# Mutating an antibody Fv against an Hpt domain-containing protein

The antibody covers a mostly helical surface on an Hpt domain-containing protein from Andreprevotia. One side is rich in leucine and methionine and includes a short loop. On the other, small glycine and alanine residues lie among polar side chains. All structures and binding effects described here come from computation, not experiment.

Target sequence: MFDPREELASIEATFVQLQQLLGMDMRGELLEAYFVTQDECLKRLAQALYAANSNEAVEAAHKLKGAAAQLGAAHMSVLCSQVEQHARAGRLDEVRRQWPPMSELAGQLGQALKR

Starting Fv: VH: QVQLVESGGGLIQPGGSLRLSCAVSGFKGKKILITWVRQAPGKGLEWVSVIALKDNTYYADSVVGRFTISRDNSKNTLYLQMNSLRAEDTAVYYCASIDIGRLLSWLIAYWGQGTLVTVSS VL: DIQMTQSPSTLSASVGDRVTITCRASQSINVFLAWYQQKPGKAPKLLIYDDSTLQSGVPSRFSGSGSGTEFTLTISSLQPDDFATYYCQQALEFVYPTFGQGTKVDIK

This is the structural model for those sequences.
């Protein structure tokens, strides 16, 4: 079980670090790009599960894993890594079991960070 | 599309100074960082310096204290001032760009043609 | 500093061969690895980013895999255009990027 507050703190630490490095606040650009990516990857993953397409599930999970890691969404990145591993092994039943906690975390991030 | 053109390379004695220029175009609507990467003859790629937004500057240990990266936004040009040059600074110097406006494209994607600096007695 | 170590330093191969180049990071870089191709007298060209995503226009015979500390570039069937030097680069720290030392792919 992930604590949403830990996830949000990790993401905030990324914004602080980037502002120190780059000399400007990149929060808006990063969040916009992240949520576009999250929404597209979750749609692709749902479609892959419906079509039983393991390769597409791998690609969608891999892309979201990278985006989450870049944002500092550590728990989302771990969930995507698990989904990617199961999809590579053809274990789509395990990918489907990971869907509810991933979808819940995605919604929590959206509620907390959009606006 | 982003285009980068280096100039200012040449032959210089050890201990001398040289200033490289990088003319940047095609970046309208993009947030980019410009970096210098060098390659000694027959050797691999070595990162040299980057200038971040608001002119924060960063340098490799091999050049810190000797090289200075700067920018003139009115001319869309970056400079690498190289002082106290050594034989081991002999290399092709590339300017290159990182597109920081996209989450998954913080990579060195666009490279100039390079300019040769030779440091020799 | 994140050190990137490539192997082999050189390899000889024939057209049609399967070629594998490895890259190891001194610490985890997650998926943030790029591969570049460089031909003599030319600037490097980005081939692969995020360890396995092909840059637009790159032939499908190129593939990348790995994560964490171990990464592989594979050319499934070597073509004449593929004789070049290949570099990996950690993209975790874009301010302090580091490159592998390169792998030269020569004609056998």
């Amino acid at each position: 079980m992930f604590d949403p507050r830990e996830e949000l703190a990790s993401i905030e630490a990324t914004f602080v670090q980037l502002q120190q490095l780059l000399g400007m606040d990149m929060r808006g650009e990063l969040l916009e790009a992240y949520f576009v990516t999250q929404d597209e990857c979750l749609k692709r993953l749902a479609q892959a599960l419906y079509a039983a397409n393991s390769n597409e599930a791998v690609e969608a999970a891999h892309k979201l894993k990278g985006a989450a890691a870049q944002l500092g969404a550590a728990h989302m990145s771990v969930l995507c890594s698990q989904v990617e591993q199961h999809a590579r092994a053809g274990r789509l039943d395990e990918v489907r079991r990971q869907w509810p906690p991933m979808s819940e975390l995605a919604g929590q991030l959206g509620q907390a960070l959009k606006r | 599309q982003v285009q980068l053109v280096e100039s200012g390379g040449g032959l210089i004695q050890p201990g001398g100074s040289l200033r490289l220029s990088c003319a940047v175009s095609g970046f309208k609507g993009k947030k980019i960082l410009i970096t210098w990467v060098r390659q000694a003859p027959g050797k691999g790629l070595e990162w040299v310096s980057v200038i971040a937004l608001k002119d924060n500057t960063y340098y490799a240990d091999s050049v810190v204290g000797r090289f200075t990266i700067s920018r003139d936004n009115s001319k869309n040009t970056l400079y690498l001032q190289m002082n106290s040059l050594r034989a081991e600074d002999t290399a092709v110097y590339y300017c290159a760009s990182i597109d920081i406006g996209r989450l998954l494209s913080w990579l060195i994607a666009y490279w100039g043609q390079g300019t040769l600096v030779t440091v020799s007695s | 500093d994140i050190q990137m170590t490539q192997s082999p330093s050189t390899l000889s191969a024939s057209v049609g061969d399967r070629v594998t180049i490895t890259c190891r990071a001194s610490q985890s870089i997650n998926v943030f690895l790029a591969w570049y191709q460089q031909k003599p007298g030319k600037a490097p060209k980005l081939l692969i980013y995020d360890d396995s995503t092909l840059q637009s226009g790159v032939p499908s015979r190129f593939s990348g895999s790995g994560s964490g500390t171990e990464f592989t570039l594979t050319i499934s069937s070597l073509q004449p255009d593929d004789f070049a030097t290949y570099y990996c680069q950690q993209a975790l720290e874009f301010v302090y990027p580091t490159f592998g030392q390169g792998t030269k792919v020569d004609i056998k």

Residues are numbered sequentially along each chain, not by an antibody numbering scheme.

At the start, heavy-chain CDR-H2 lies along target L21 through M24, and heavy-chain K31 forms a salt bridge with target E29. CDR-H3 reaches target L30, Y34, A67 and Q70, while the light chain meets target H62, G66 and A69. Each variant is compared with the reference, the best design so far.

## Light-chain V31->T

Light-chain V31->T leaves computed binding about level. The valine, in CDR-L1, packs against target H62. Threonine is similar in shape but swaps a methyl for a hydroxyl. The variant's pose is too uncertain to show what that hydroxyl does, and valine stays.

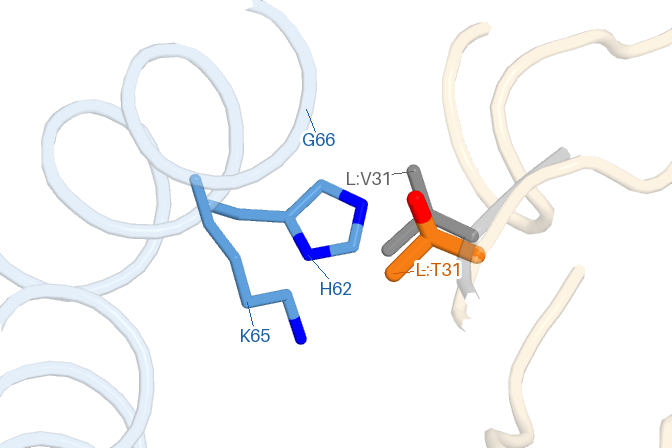
Light-chain V31->T overlaid on the earlier pose, with the old side chain gray, the new one orange, and target H62, K65 and G66 blue. These views use one predicted model apiece and draw its polar contacts as dashes; the discussion ignores those that don't recur across predictions.

## Heavy-chain I100->L

With heavy-chain I100->L, the ranking hardly moves. This CDR-H3 isoleucine only grazes target L22 and M26. Leucine packs against L22, and heavy-chain L53 gains a backbone hydrogen bond to that same residue. These added contacts bring no clear predicted benefit, so the reference is unchanged.

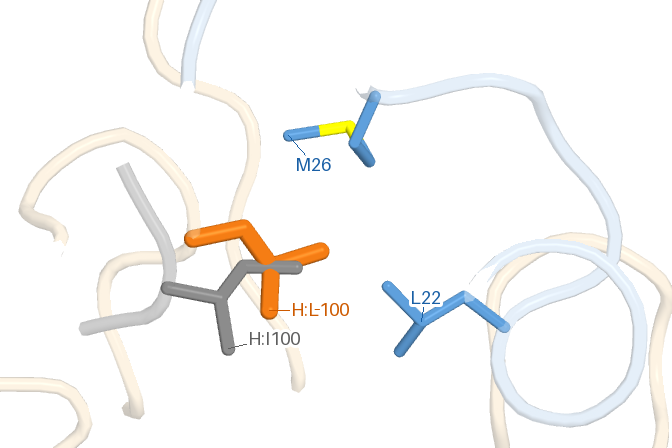
Heavy-chain I100->L beside target L22 and M26.

## Light-chain L92->K

The calculation favors light-chain L92->K. Neither leucine nor lysine makes a lasting target contact from this CDR-L3 position, and heavy-chain L104 loses its packing on target K63. The contacts therefore do not explain the gain. K92 is carried forward in the new reference.

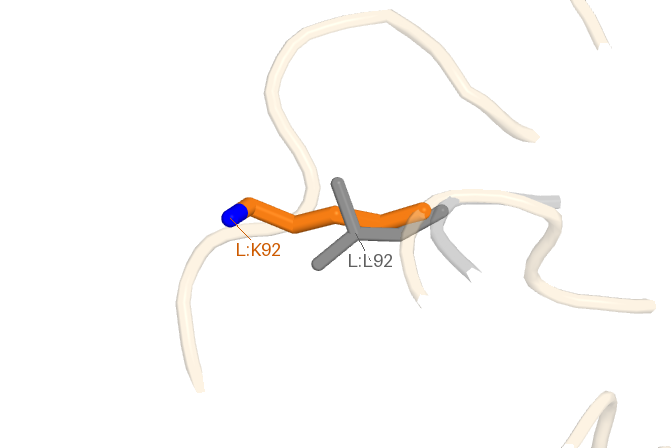
Light-chain L92->K, with no target residue near enough to draw.

## Light-chain D51->E

Computed binding goes down with light-chain D51->E. The CDR-L2 aspartate hydrogen-bonds to target H62. Glutamate keeps the charge but adds a methylene, which may push the carboxylate beyond a good bonding position. The variant cannot be placed reliably, so this remains a guess. D51 is retained.

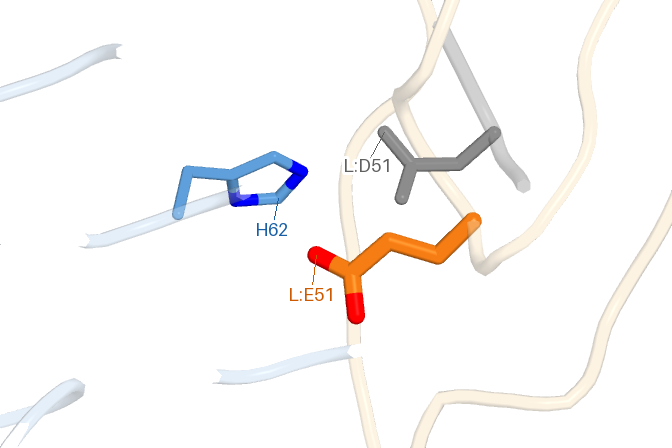
Light-chain D51->E next to target H62.

## Heavy-chain Y58->F

Heavy-chain Y58->F ranks far lower. In the reference, this CDR-H2 tyrosine packs against target L21, and in the starting design it also hydrogen-bonds to the L21 backbone. Phenylalanine keeps the ring but lacks the hydroxyl, suggesting that the polar tip matters. No dependable pose is available to confirm that, and the mutation is dropped.

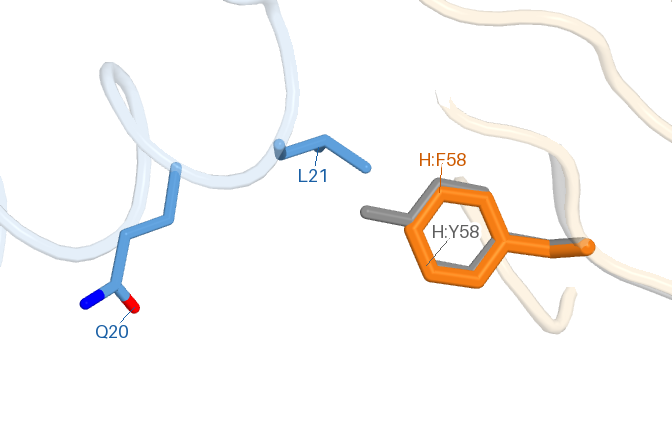
Heavy-chain Y58->F overlaid on the earlier pose, near target Q20 and L21.

## Heavy-chain L53->F

Heavy-chain L53->F raises computed binding. From CDR-H2, leucine packs only on target M24. Phenylalanine spreads across target L22, G23 and M24, and its backbone hydrogen-bonds to the backbone of L22. Heavy-chain I100 also gains packing on target M26, while heavy-chain L103 loses target L30.

Glycine has no side chain, so a flat ring can lie close to the loop at G23 and still reach the hydrophobic neighbors. That broader fit probably explains the gain. F53 joins the reference.

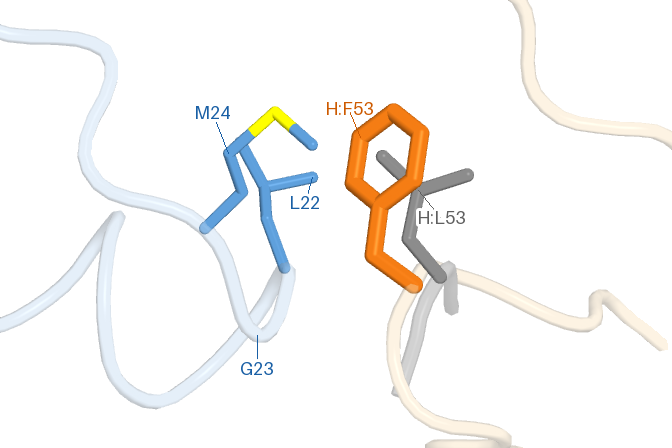
Heavy-chain L53->F against target L22, G23 and M24.

## Heavy-chain A52->L

By the model, heavy-chain A52->L is much less likely to bind. The CDR-H2 alanine already packs against target L22 with just a methyl group. Leucine may be too bulky for that space, although the variant's uncertain pose cannot establish a clash. Alanine stays.

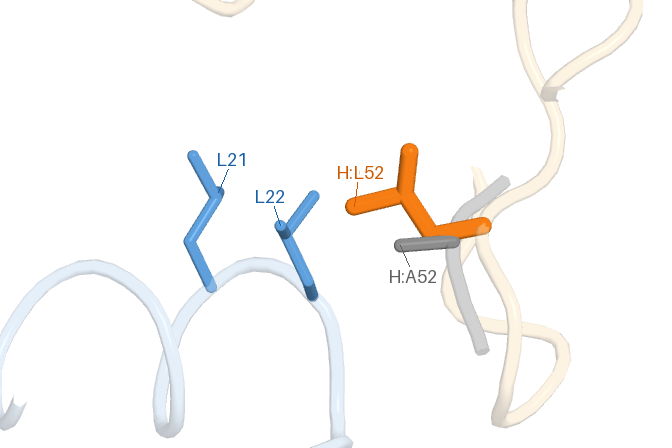
Heavy-chain A52->L near target L21 and L22.

## Light-chain V95->A

Light-chain V95->A ranks about even with the reference. The CDR-L3 valine just brushes target L21, and the shorter alanine makes no consistent contact. So light a touch seems to contribute little in this design. With nothing gained, V95 remains.

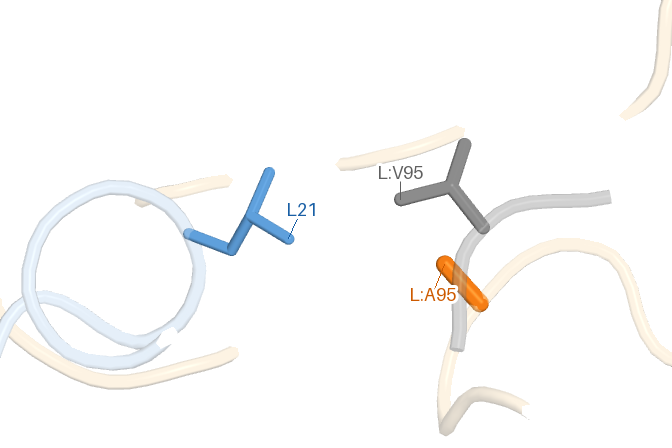
Light-chain V95->A beside target L21.

## Light-chain V31->T with light-chain K92 and heavy-chain F53

On this background, light-chain V31->T is again neither favored nor disfavored. Valine now only skims target H62, K65 and G66. Threonine packs on H62 and G66, and light-chain D51 gains packing on H62. The position appears to accept either small branched side chain, and the reference keeps valine.

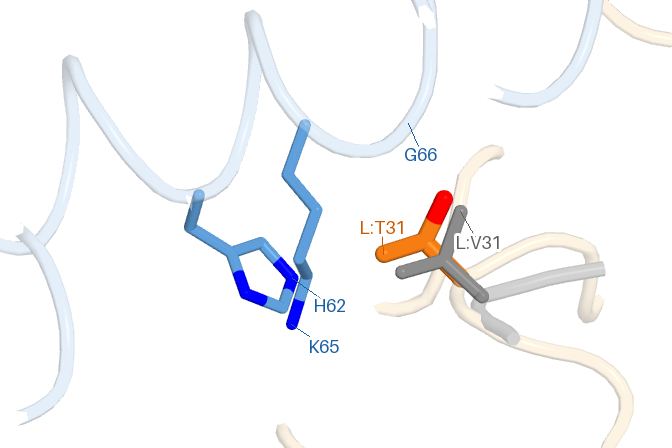
Light-chain V31->T with target H62, K65 and G66.

## Light-chain N30->Y

Light-chain N30->Y ranks higher. The CDR-L1 asparagine makes only glancing contact with target K65, G66, A69 and S77, whereas tyrosine packs on K65, G66 and A69. Small glycine and alanine residues leave a shallow helix face that plausibly suits a ring, with the lysine's hydrocarbon stem alongside.

Other contacts shift too. Heavy-chain L103 and L104 pick up target T37 and L71, respectively, and light-chain V31 packs on target H62. Light-chain F32 loses target A69, and light-chain F94 loses target L22. The ring may therefore act partly by reseating the Fv. This variant becomes the reference.

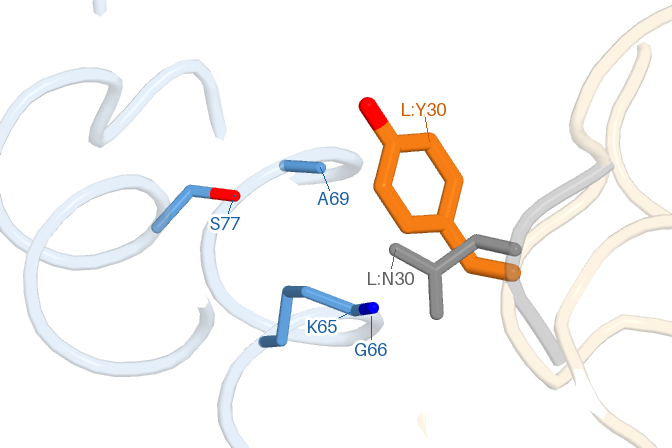
Light-chain N30->Y near target K65, G66, A69 and S77, with the earlier binder overlaid on the new pose.

## Light-chain F94->W

Computed binding goes up with light-chain F94->W. In CDR-L3, phenylalanine packs on target L18, L21 and Q70. Tryptophan keeps the leucines but gives up Q70, and the heavy-chain contacts with target T37 and L71 disappear. Its larger ring may cover the leucines better, though the contacts alone do not account for the improvement. W94 is carried forward.

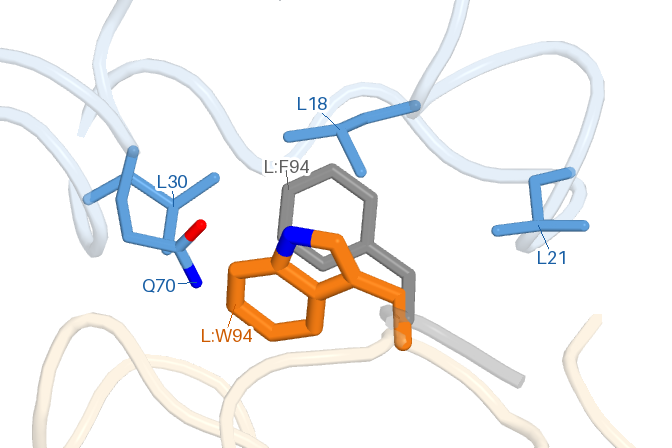
Light-chain F94->W among target L18, L21, L30 and Q70.

## Heavy-chain Y58->R

Heavy-chain Y58->R is disfavored by the calculation. Here tyrosine both packs on target L21 and hydrogen-bonds to its backbone. Arginine scarcely reaches L21, and light-chain V95 loses its packing on that leucine as well.

Phenylalanine offers a ring without a hydrogen-bonding group, and arginine offers hydrogen-bond donors on a flexible chain. Since both rank worse, the position seems to need the ring and hydroxyl together. Y58 stays.

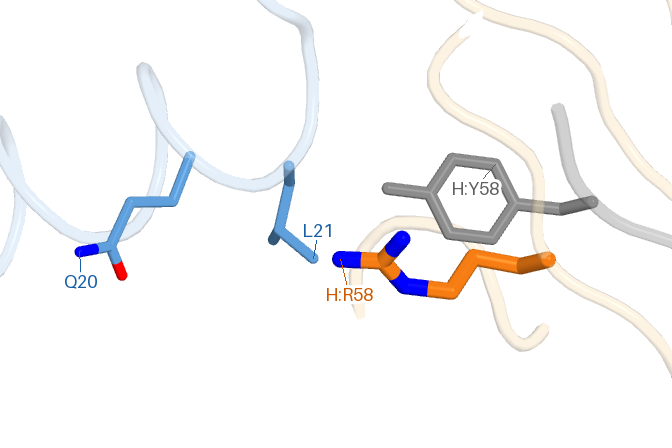
Heavy-chain Y58->R beside target Q20 and L21.

## Light-chain D50->N

Computed binding falls sharply with light-chain D50->N. The CDR-L2 aspartate has only a marginal contact with target K63, and asparagine has an equally faint one with target Q70. Meanwhile, light-chain Y30 loses its packing on target K65, G66 and A69.

The mutation preserves size but removes a negative charge near a lysine. That charge may help position the light chain, even though no salt bridge is seen. The reference keeps D50.

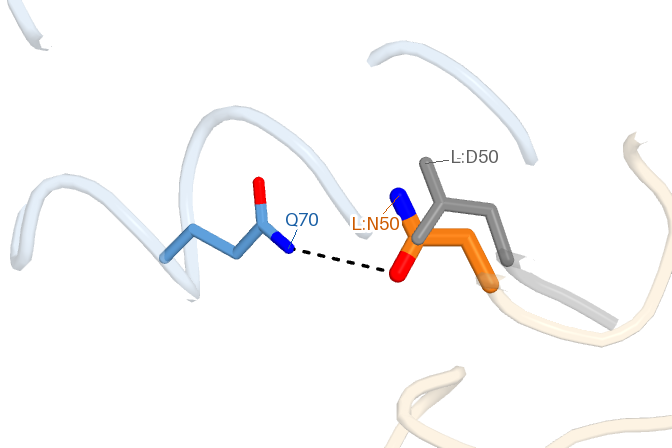
Light-chain D50->N near target Q70, with the earlier binder overlaid on the new pose.

## Light-chain Y30->T

Light-chain Y30->T ranks much worse. Tyrosine lies across target K65, G66 and A69, but threonine only grazes A69. Light-chain V31 loses target K63, while light-chain W94 gains packing on target Q70. Like the original asparagine, threonine is probably too short to cover this helix face. Y30 is retained.

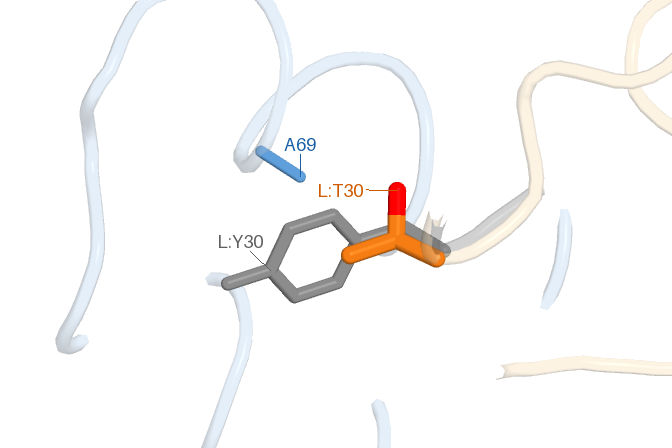
Light-chain Y30->T near target A69, with the earlier binder overlaid on the new pose.

## The resulting design

The best design combines heavy-chain L53->F with light-chain N30->Y, L92->K and F94->W. It ranks far higher than the starting Fv, and its interface is predicted with confidence.

Final Fv: VH: QVQLVESGGGLIQPGGSLRLSCAVSGFKGKKILITWVRQAPGKGLEWVSVIAFKDNTYYADSVVGRFTISRDNSKNTLYLQMNSLRAEDTAVYYCASIDIGRLLSWLIAYWGQGTLVTVSS VL: DIQMTQSPSTLSASVGDRVTITCRASQSIYVFLAWYQQKPGKAPKLLIYDDSTLQSGVPSRFSGSGSGTEFTLTISSLQPDDFATYYCQQAKEWVYPTFGQGTKVDIK

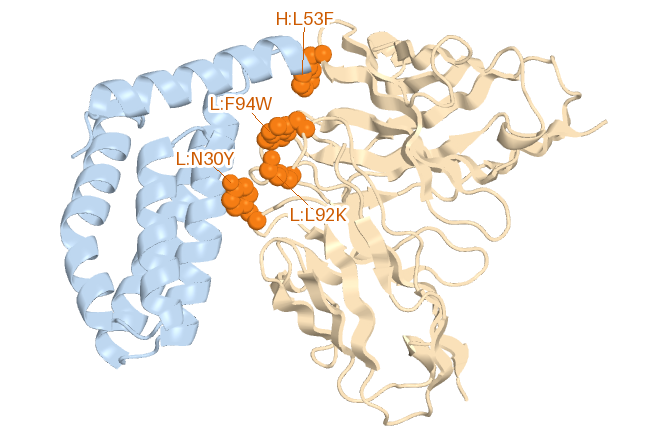
The whole final complex, with the target pale blue, the binder pale orange and the side chains that differ from the start as orange spheres.

## What this target wants from a binder

The predictions favor aromatic rings on three patches: heavy-chain F53 over the target's L22 to M26 stretch, light-chain W94 against target L18 and L21, and light-chain Y30 across target K65, G66 and A69. They also favor tyrosine at heavy-chain 58, where it packs on target L21 and bonds to its backbone, and a small alanine at heavy-chain 52, against target L22.

In the light chain, the calculation prefers aspartate at 50 and 51 and lysine at 92. K92 bonds to target Q70 in the final model, but through its backbone, so the benefit of its side chain remains unexplained.

The final model also rests on the salt bridge from heavy-chain K31 to target E29, and on heavy-chain L104 packing against target L30, A33, Y34 and A67. Neither binder position is mutated here, so their side-chain preferences are untested.

The modest swaps at heavy-chain 100 and light-chain 31 and 95 make little predicted difference. The changes to avoid, by the model, are adding bulk at heavy-chain 52, removing the ring or hydroxyl at heavy-chain 58, shortening light-chain 30, neutralizing light-chain 50 and lengthening light-chain 51.